A patch of exposed aromatic and aliphatic side chains, ringed by lysines and arginines, sets a binder two tasks: cover the greasy center and get along with the positive rim. That is the problem posed by this mostly helical site on a bacterial DUF4442 domain-containing protein.

The target sequence: MIQADKILIKARYSVFYRWLLNIALDRMVPFNKPHGFKVIELEEYRLKTSLPYKRRNFNHIRGLHACGLATLSEFTTGFLLLSALGMKKYRMIMQRLEMNYHYQGKMTATAEFIISKEWIEEKIAKPLQTNDSVVVPCEIKIHDVQGNHLTTGLVYWQFKNWASVKTKT

The starting design, an 84-residue minibinder: DATDRLHDEVDDAIANLDDVLTATISARDLDNSALILILQSAGEENIVYADGLEITIIVDAEYDEDDDSYIFTFTFTYEDLDDQ

Predicted starting complex, target first:
């Protein structure tokens, strides 16, 4: 069994473990593997990722596919939240995804998501003390490597305590 | 822990901008999680970013039955992010 927590912590400081993390993420989220998402930078409350400008990610006019950019937004927000909260603490499911497309992607694209301990407490931990679930909009922007602003996304993540998932039985 | 030794060797090779690293590790000394991931990635390009560089890593793994060991060959390609 893969010890994901060890790899996740060490990947903040080691190129080797970041390389292993990318491999592990492809296994854990098979839908993402064909797109070649990479964790570029990982900090406790910050994540930067990439979608490579490769044929497998093209639309019909050799621009980055809109759904690839949307999937990168979902991945980047969701993975940082899993990393910051702990992989087993909450059940996380995307409830809604909104994308605005501003500029055509003609080179590798990067997404960055930044949160804080205070943000987690206010938006997730406190509401879950008095509610079975909470839905949190997460804003994320994607730029290409030359700084062009490609997309603005709102990824709505639903959180539940795992105990609350069993309340219907 | 041989996984920690492999980690050190790979990170050192990248810090020196080496093109290739060969490491031989006894099969019994490897962490199973890391071994599974490395073997499953064999021959595939996997990209990491460090120090303003895009680093493409390809690993080849050969099992030496006589020594009960793996011979890993890491190939590194470096690209400056400003050149993208």
């Amino acid at each position: 069994m893969i010890q994901a927590d060890k790899i996740l912590i060490k990947a903040r400081y080691s190129v080797f473990y970041r390389w292993l993390l990318n491999i592990a993420l492809d296994r854990m989220v098979p839908f993402n593997k064909p797109h070649g998402f990479k964790v570029i930078e990982l900090e406790e409350y910050r994540l930067k990722t990439s979608l490579p400008y490769k044929r497998r990610n093209f639309n019909h006019i050799r621009g980055l596919h809109a759904c690839g950019l949307a999937t990168l937004s979902e991945f980047t927000t969701g993975f940082l939240l899993l990393s910051a909260l702990g992989m087993k603490k909450y059940r996380m499911i995307m409830q809604r995804l909104e994308m605005n497309y501003h500029y055509q992607g003609k080179m590798t694209a990067t997404a960055e998501f930044i949160i804080s301990k205070e943000w987690i407490e206010e938006k997730i931990a406190k509401p879950l003390q008095t509610n079975d679930s909470v839905v949190v909009p997460c804003e994320i922007k994607i730029h290409d490597v030359q700084g062009n602003h490609l997309t603005t996304g709102l990824v709505y993540w639903q959180f539940k305590n795992w105990a609350s998932v069993k309340t219907k039985t | 822990d041989a996984t920690d030794r492999l980690h050190d060797e790979v990170d050192d090779a990248i810090a020196n901008l080496d093109d290739v690293l060969t490491a031989t590790i006894s099969a019994r000394d490897l962490d199973n999680s890391a071994l599974i991931l490395i073997l499953q990635s064999a021959g595939e390009e996997n990209i990491v970013y460090a120090d303003g560089l895009e680093i493409t890593i390809i690993v080849d793994a050969e099992y030496d039955e006589d020594d009960d060991s793996y011979i890993f060959t890491f190939t590194f390609t470096y690209e400056d992010l400003d050149d993208q």

All structures and binding effects here come from a computer model's assessment of the interface, not from experiment.

At the outset, the binder's first helix lies against target V15, F16 and Y17, its second helix covers target I23, and its strands gather around target W19. Each round mutates the incumbent, the best binder so far.

Round 1 combines Q40T, Y49F and F74L. Binder Q40 hydrogen-bonds to target R27, Y49 lies against target K38 and I40, and F74 touches target W19. The variant ranks far worse. The model cannot place it reliably, so the blame could lie with the shorter polar side chain, the missing hydroxyl or the lost ring.

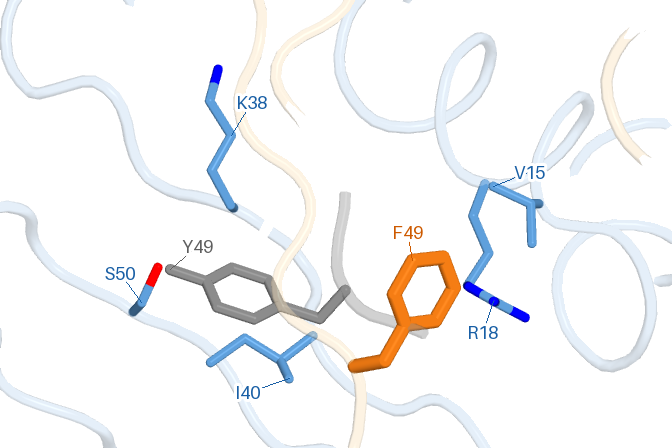
Y49F laid onto the earlier pose, with the old side chain gray, the new one orange and target residues, including R18, K38 and I40, blue. These views use one predicted model apiece and draw its polar contacts as dashes; the description keeps to bonds found in a majority of the models.

Round 2 tries L37R, Y49L and I57V. Besides replacing the same tyrosine, it alters a second-helix leucine resting on target I23 and A24 and a strand isoleucine touching target W19. It underperforms in silico, with no dependable binding geometry. Putting a charge on the hydrophobic patch is one plausible cause.

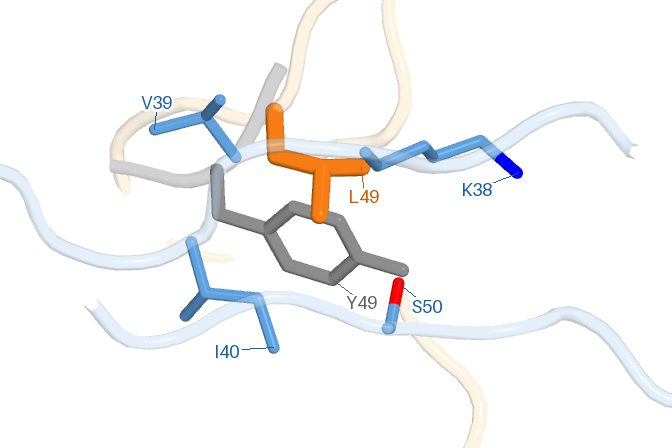
Y49L beside target K38, V39, I40 and S50.

Round 3 brings S33L, A34Y and V48D. Binder S33 and A34 only graze the target, while V48, on the second strand, nestles among target V15, R18 and W19. This design ranks worse. Its placement is uncertain, but burying a carboxylate where valine sat is likely to be costly.

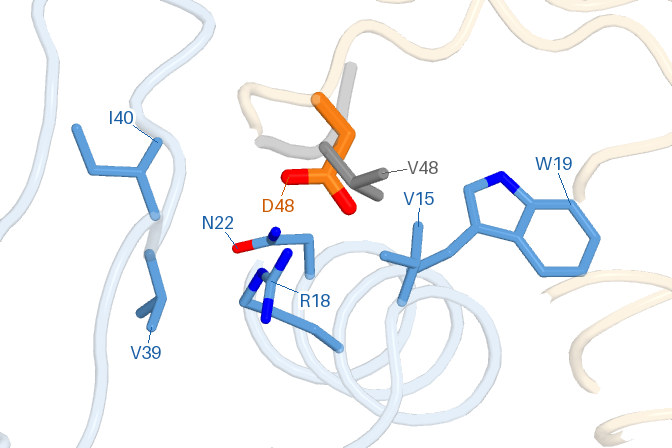
V48D among target V15, R18, W19 and N22.

Round 4 makes one mutation, A34V, at a second-helix alanine that just brushes target L20. It outperforms the starting design in silico and becomes the incumbent. The valine reaches target I2 and L20, suggesting that its extra methyl groups fill spare hydrophobic space.

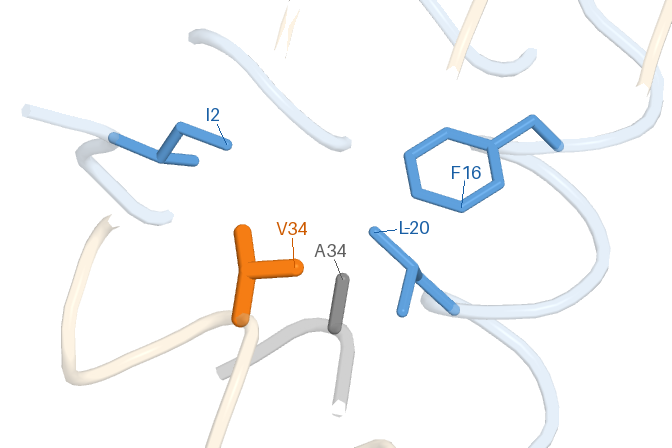
A34V with target I2, F16 and L20.

In round 5, L37V shortens a leucine that now spans target L20, I23 and A24. The result ranks worse. Of those partners, valine keeps only I23, so the position appears to need leucine's reach.

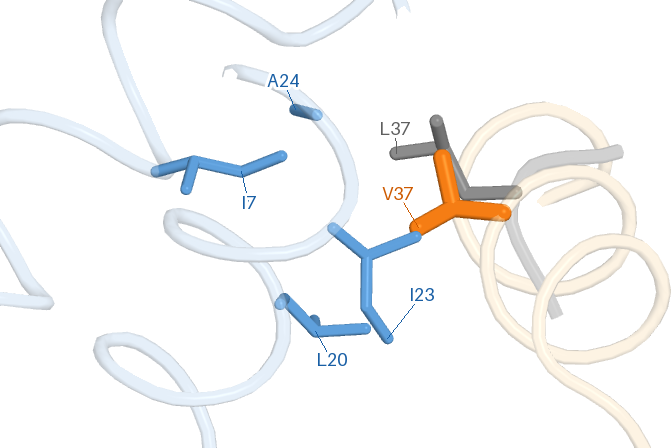
L37V facing target I7, L20, I23 and A24.

Round 6 combines H7Y, I38Y and E44D. Binder H7 hydrogen-bonds to target S14 and leans on target F16 and Y17, I38 touches target W19, and the loop residue E44 pairs with target R27 and K33. The variant underperforms badly in silico and yields no trustworthy complex. Two new tyrosines may crowd the interface, though neither is tested alone.

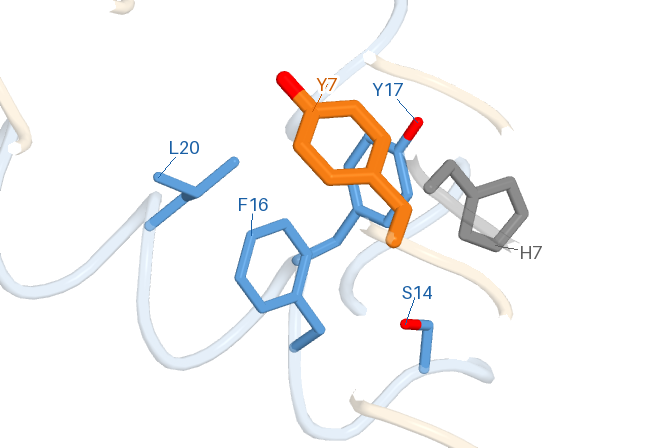
H7Y near target S14, F16, Y17 and L20.

Round 7 introduces D31G, E44M and I55Q. Binder D31, in a loop, hydrogen-bonds to the backbone of target M1 and I2, E44 holds its salt bridges, and I55 skims target V15. The design ranks far worse. No reliable structure explains why, but it removes two acids facing the target and makes a hydrophobic strand position polar.

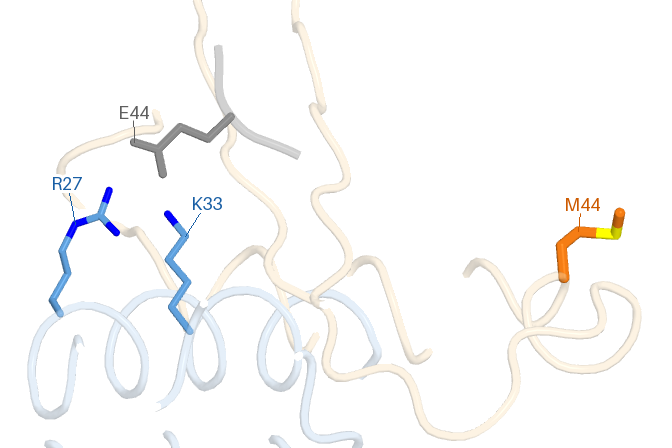
E44M laid onto the earlier pose, with target R27 and K33.

Round 8 tests D31F, V34I and V48T. These replace the aspartate at the target's N-terminus, the valine on target I2 and L20, and the valine beside target W19. It ranks far worse, and its docking is unresolved. As in round 3, a polar group at binder position 48 is a suspect, although both rounds also alter position 34.

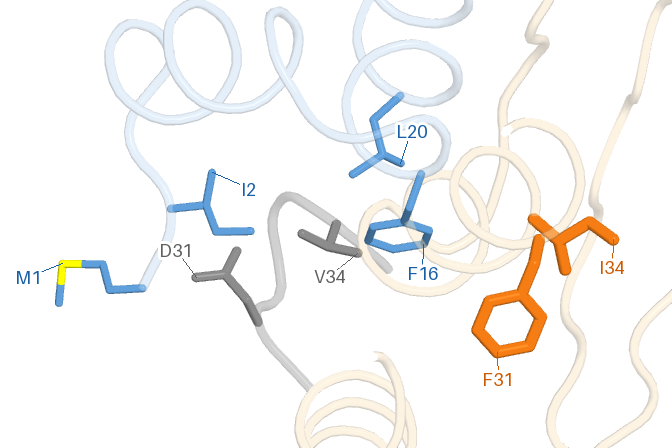
D31F and V34I laid onto the earlier pose, near target M1, I2, F16 and L20.

Round 9 is S41V alone, at a second-helix serine lying against target I23. The ranking hardly moves, and the incumbent stays. Valine touches the same partner while binder E44 loses its salt bridges, so small gains and losses may cancel.

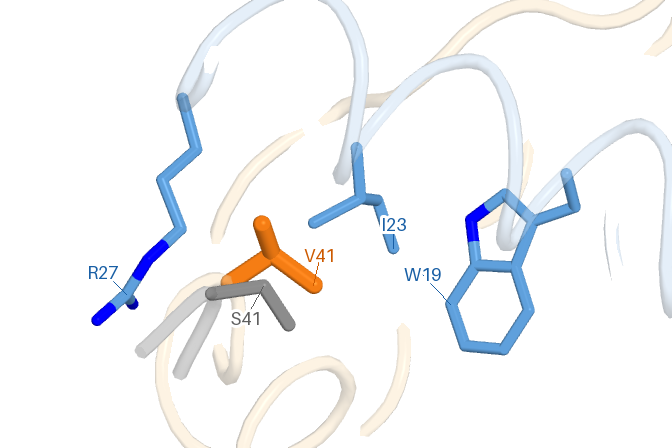
S41V with target W19, I23 and R27.

Round 10 returns to the leucine covering target L20, I23 and A24, with L37H. This mutation underperforms by a wide margin in silico, leaving no credible bound arrangement. A polar ring probably suits this aliphatic surface poorly. Together with L37V, it suggests that both length and hydrophobicity matter here.

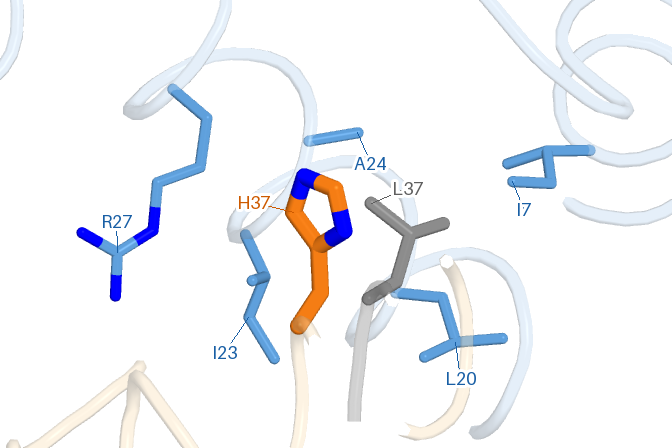
L37H beside target L20, I23, A24 and R27.

Round 11 combines D18E, V20T and I47E. Binder D18 and V20 have no lasting contact with the target, while I47 hydrogen-bonds through its backbone to target N22. The variant ranks better, and all three mutations carry forward. Binder E47 keeps that backbone bond and adds a salt bridge to target K38. This charge pairing is the likeliest explanation, though it is not isolated.

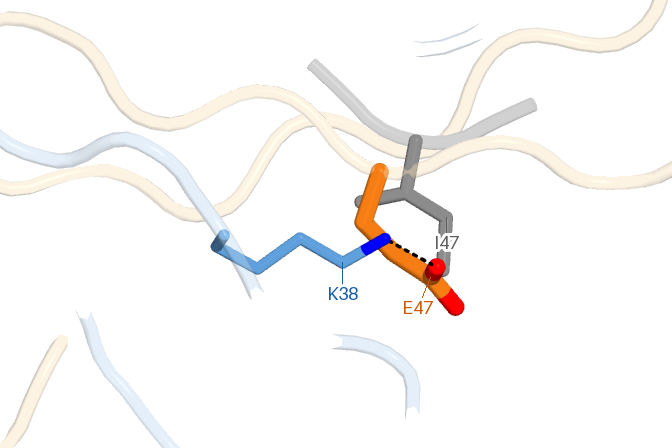
I47E with target K38.

Round 12 makes H7A, S33V and Q40D. The histidine sits against target S14, F16 and Y17, the serine grazes the target's N-terminus, and the glutamine hydrogen-bonds to target R27. This trio ranks far better and becomes the incumbent. Binder D40 forms a salt bridge with target R27, V33 meets target Q3, and A7 still touches both aromatic rings. Binder D1 and D4 also gain salt bridges to target K6, and T3 reaches target Y17. Alanine may let the first helix settle closer, but the credit belongs to the set.

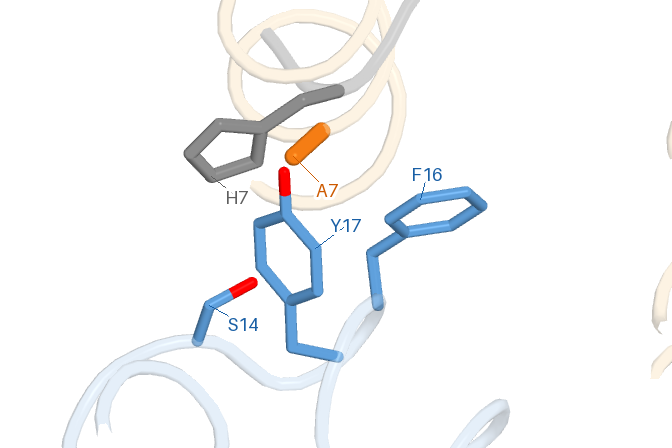
H7A against target S14, F16 and Y17.

Round 13 tries T3S, S41V and A50S, at residues touching target Y17, I23 and V15, respectively. It ranks about level with the incumbent and is not kept. Binder S3 makes a backbone hydrogen bond to target Y17 and V41 adds target W19, but binder N46 loses contacts, perhaps offsetting the gains.

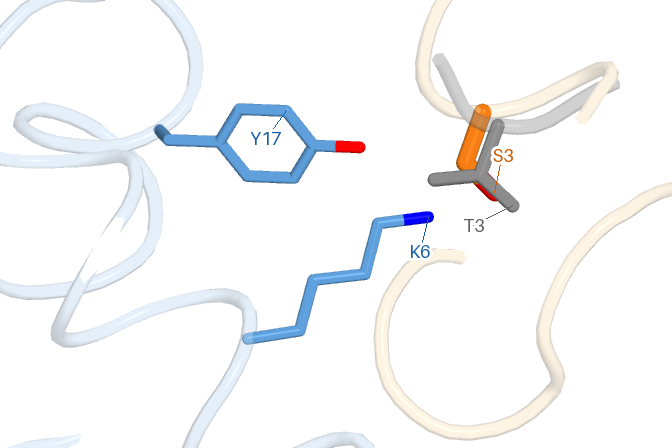
T3S near target K6 and Y17.

Round 14 brings D4E, D11A and N46Q. Binder D4 bonds to target K6 and Y17, D11 hydrogen-bonds to target S14 and the backbone of target V15 and F16, and N46 rests on target W19 and I23. The design underperforms in silico. Binder E4 switches its salt bridge to target K10 and Q46 reaches target D26, while A11 nearly loses touch. The aspartate at position 11 appears to cap the start of a target helix, which alanine cannot do, making its loss the leading suspect.

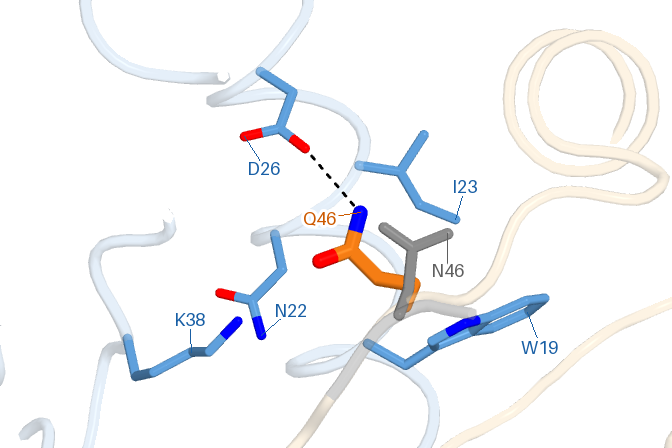
N46Q among target W19, N22, I23 and D26.

In round 15, A7I enlarges the alanine lying on target F16 and Y17. It ranks worse. Isoleucine touches the same rings, but the salt bridges to target K6 disappear, as does binder T3's contact with target Y17. This fits the idea that bulk here props the first helix away.

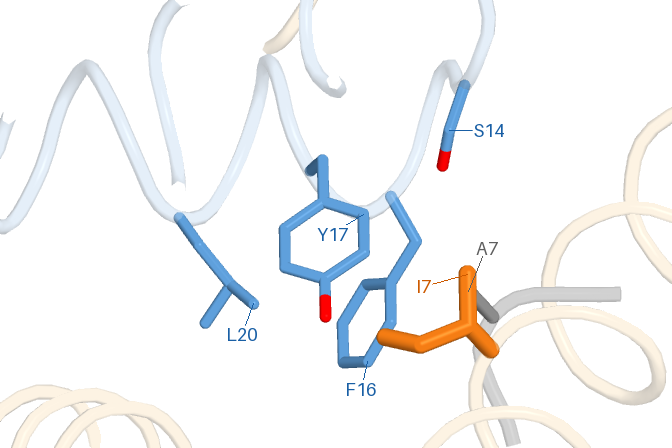
A7I with target S14, F16, Y17 and L20.

Round 16 combines S41V, N46F and T77D. Binder S41 touches target I23, N46 contacts target W19 and I23, and T77 has no persistent partner on the target. The variant outperforms the incumbent in silico and replaces it. Binder F46 keeps a backbone hydrogen bond to target W19 and spreads across target W19, N22, I23 and K38, with V41 also covering W19 and I23. Since S41V made little difference earlier, the new ring is the probable contributor, possibly helped by the valine or by D77.

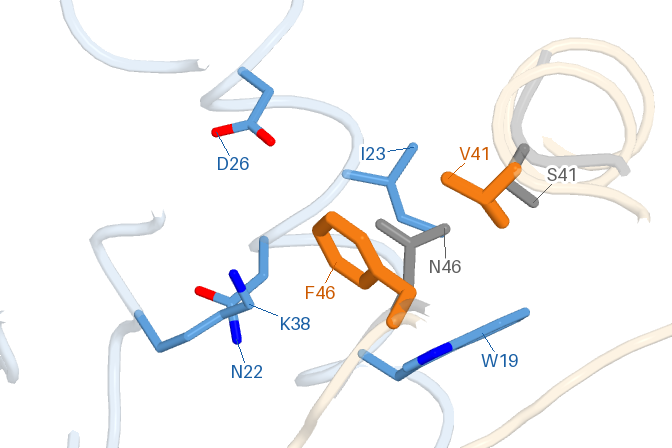
N46F and S41V with target W19, N22, I23 and K38.

This is the best design overall, ranking far better than the start and with a confidently predicted interface. It carries H7A, D18E, V20T, S33V, A34V, Q40D, S41V, N46F, I47E and T77D.

Its sequence: DATDRLADEVDDAIANLEDTLTATISARDLDNVVLILILDVAGEEFEVYADGLEITIIVDAEYDEDDDSYIFTFTFDYEDLDDQ

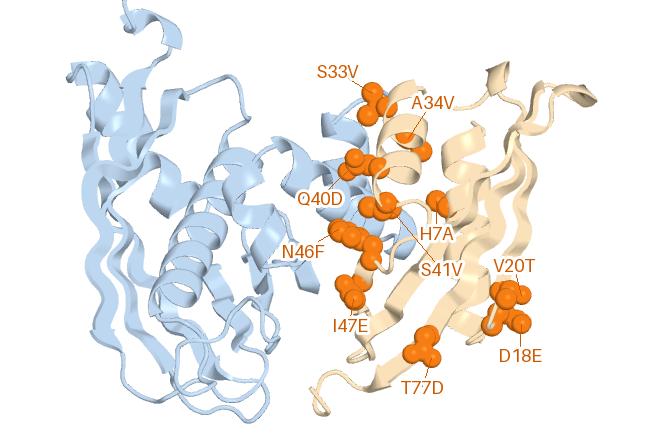
The whole final complex, with the target pale blue, the binder pale orange and side chains that differ from the start as orange spheres.

For this target, the predictions favor a closely fitted hydrophobic center. On the binder, that means leucine at 37 and valine at 34 over target L20 and its neighbors, with F46, V48, I57, V59 and F74 surrounding target W19. The first helix does best with a small residue at 7 against target F16 and Y17, and probably needs aspartate at 11 to meet the target's backbone.

Around the rim, the predictions favor acids: binder D1 and D4 toward target K6 and K10, D40 toward target R27, and possibly E47 toward target K38, though that pairing is not among the final model's main contacts. The clearest things to avoid are bulk at binder position 7 and a shorter or polar residue at 37. Polar residues at 48 and replacements for Y49 also look unfavorable, but that evidence comes only from combined mutations.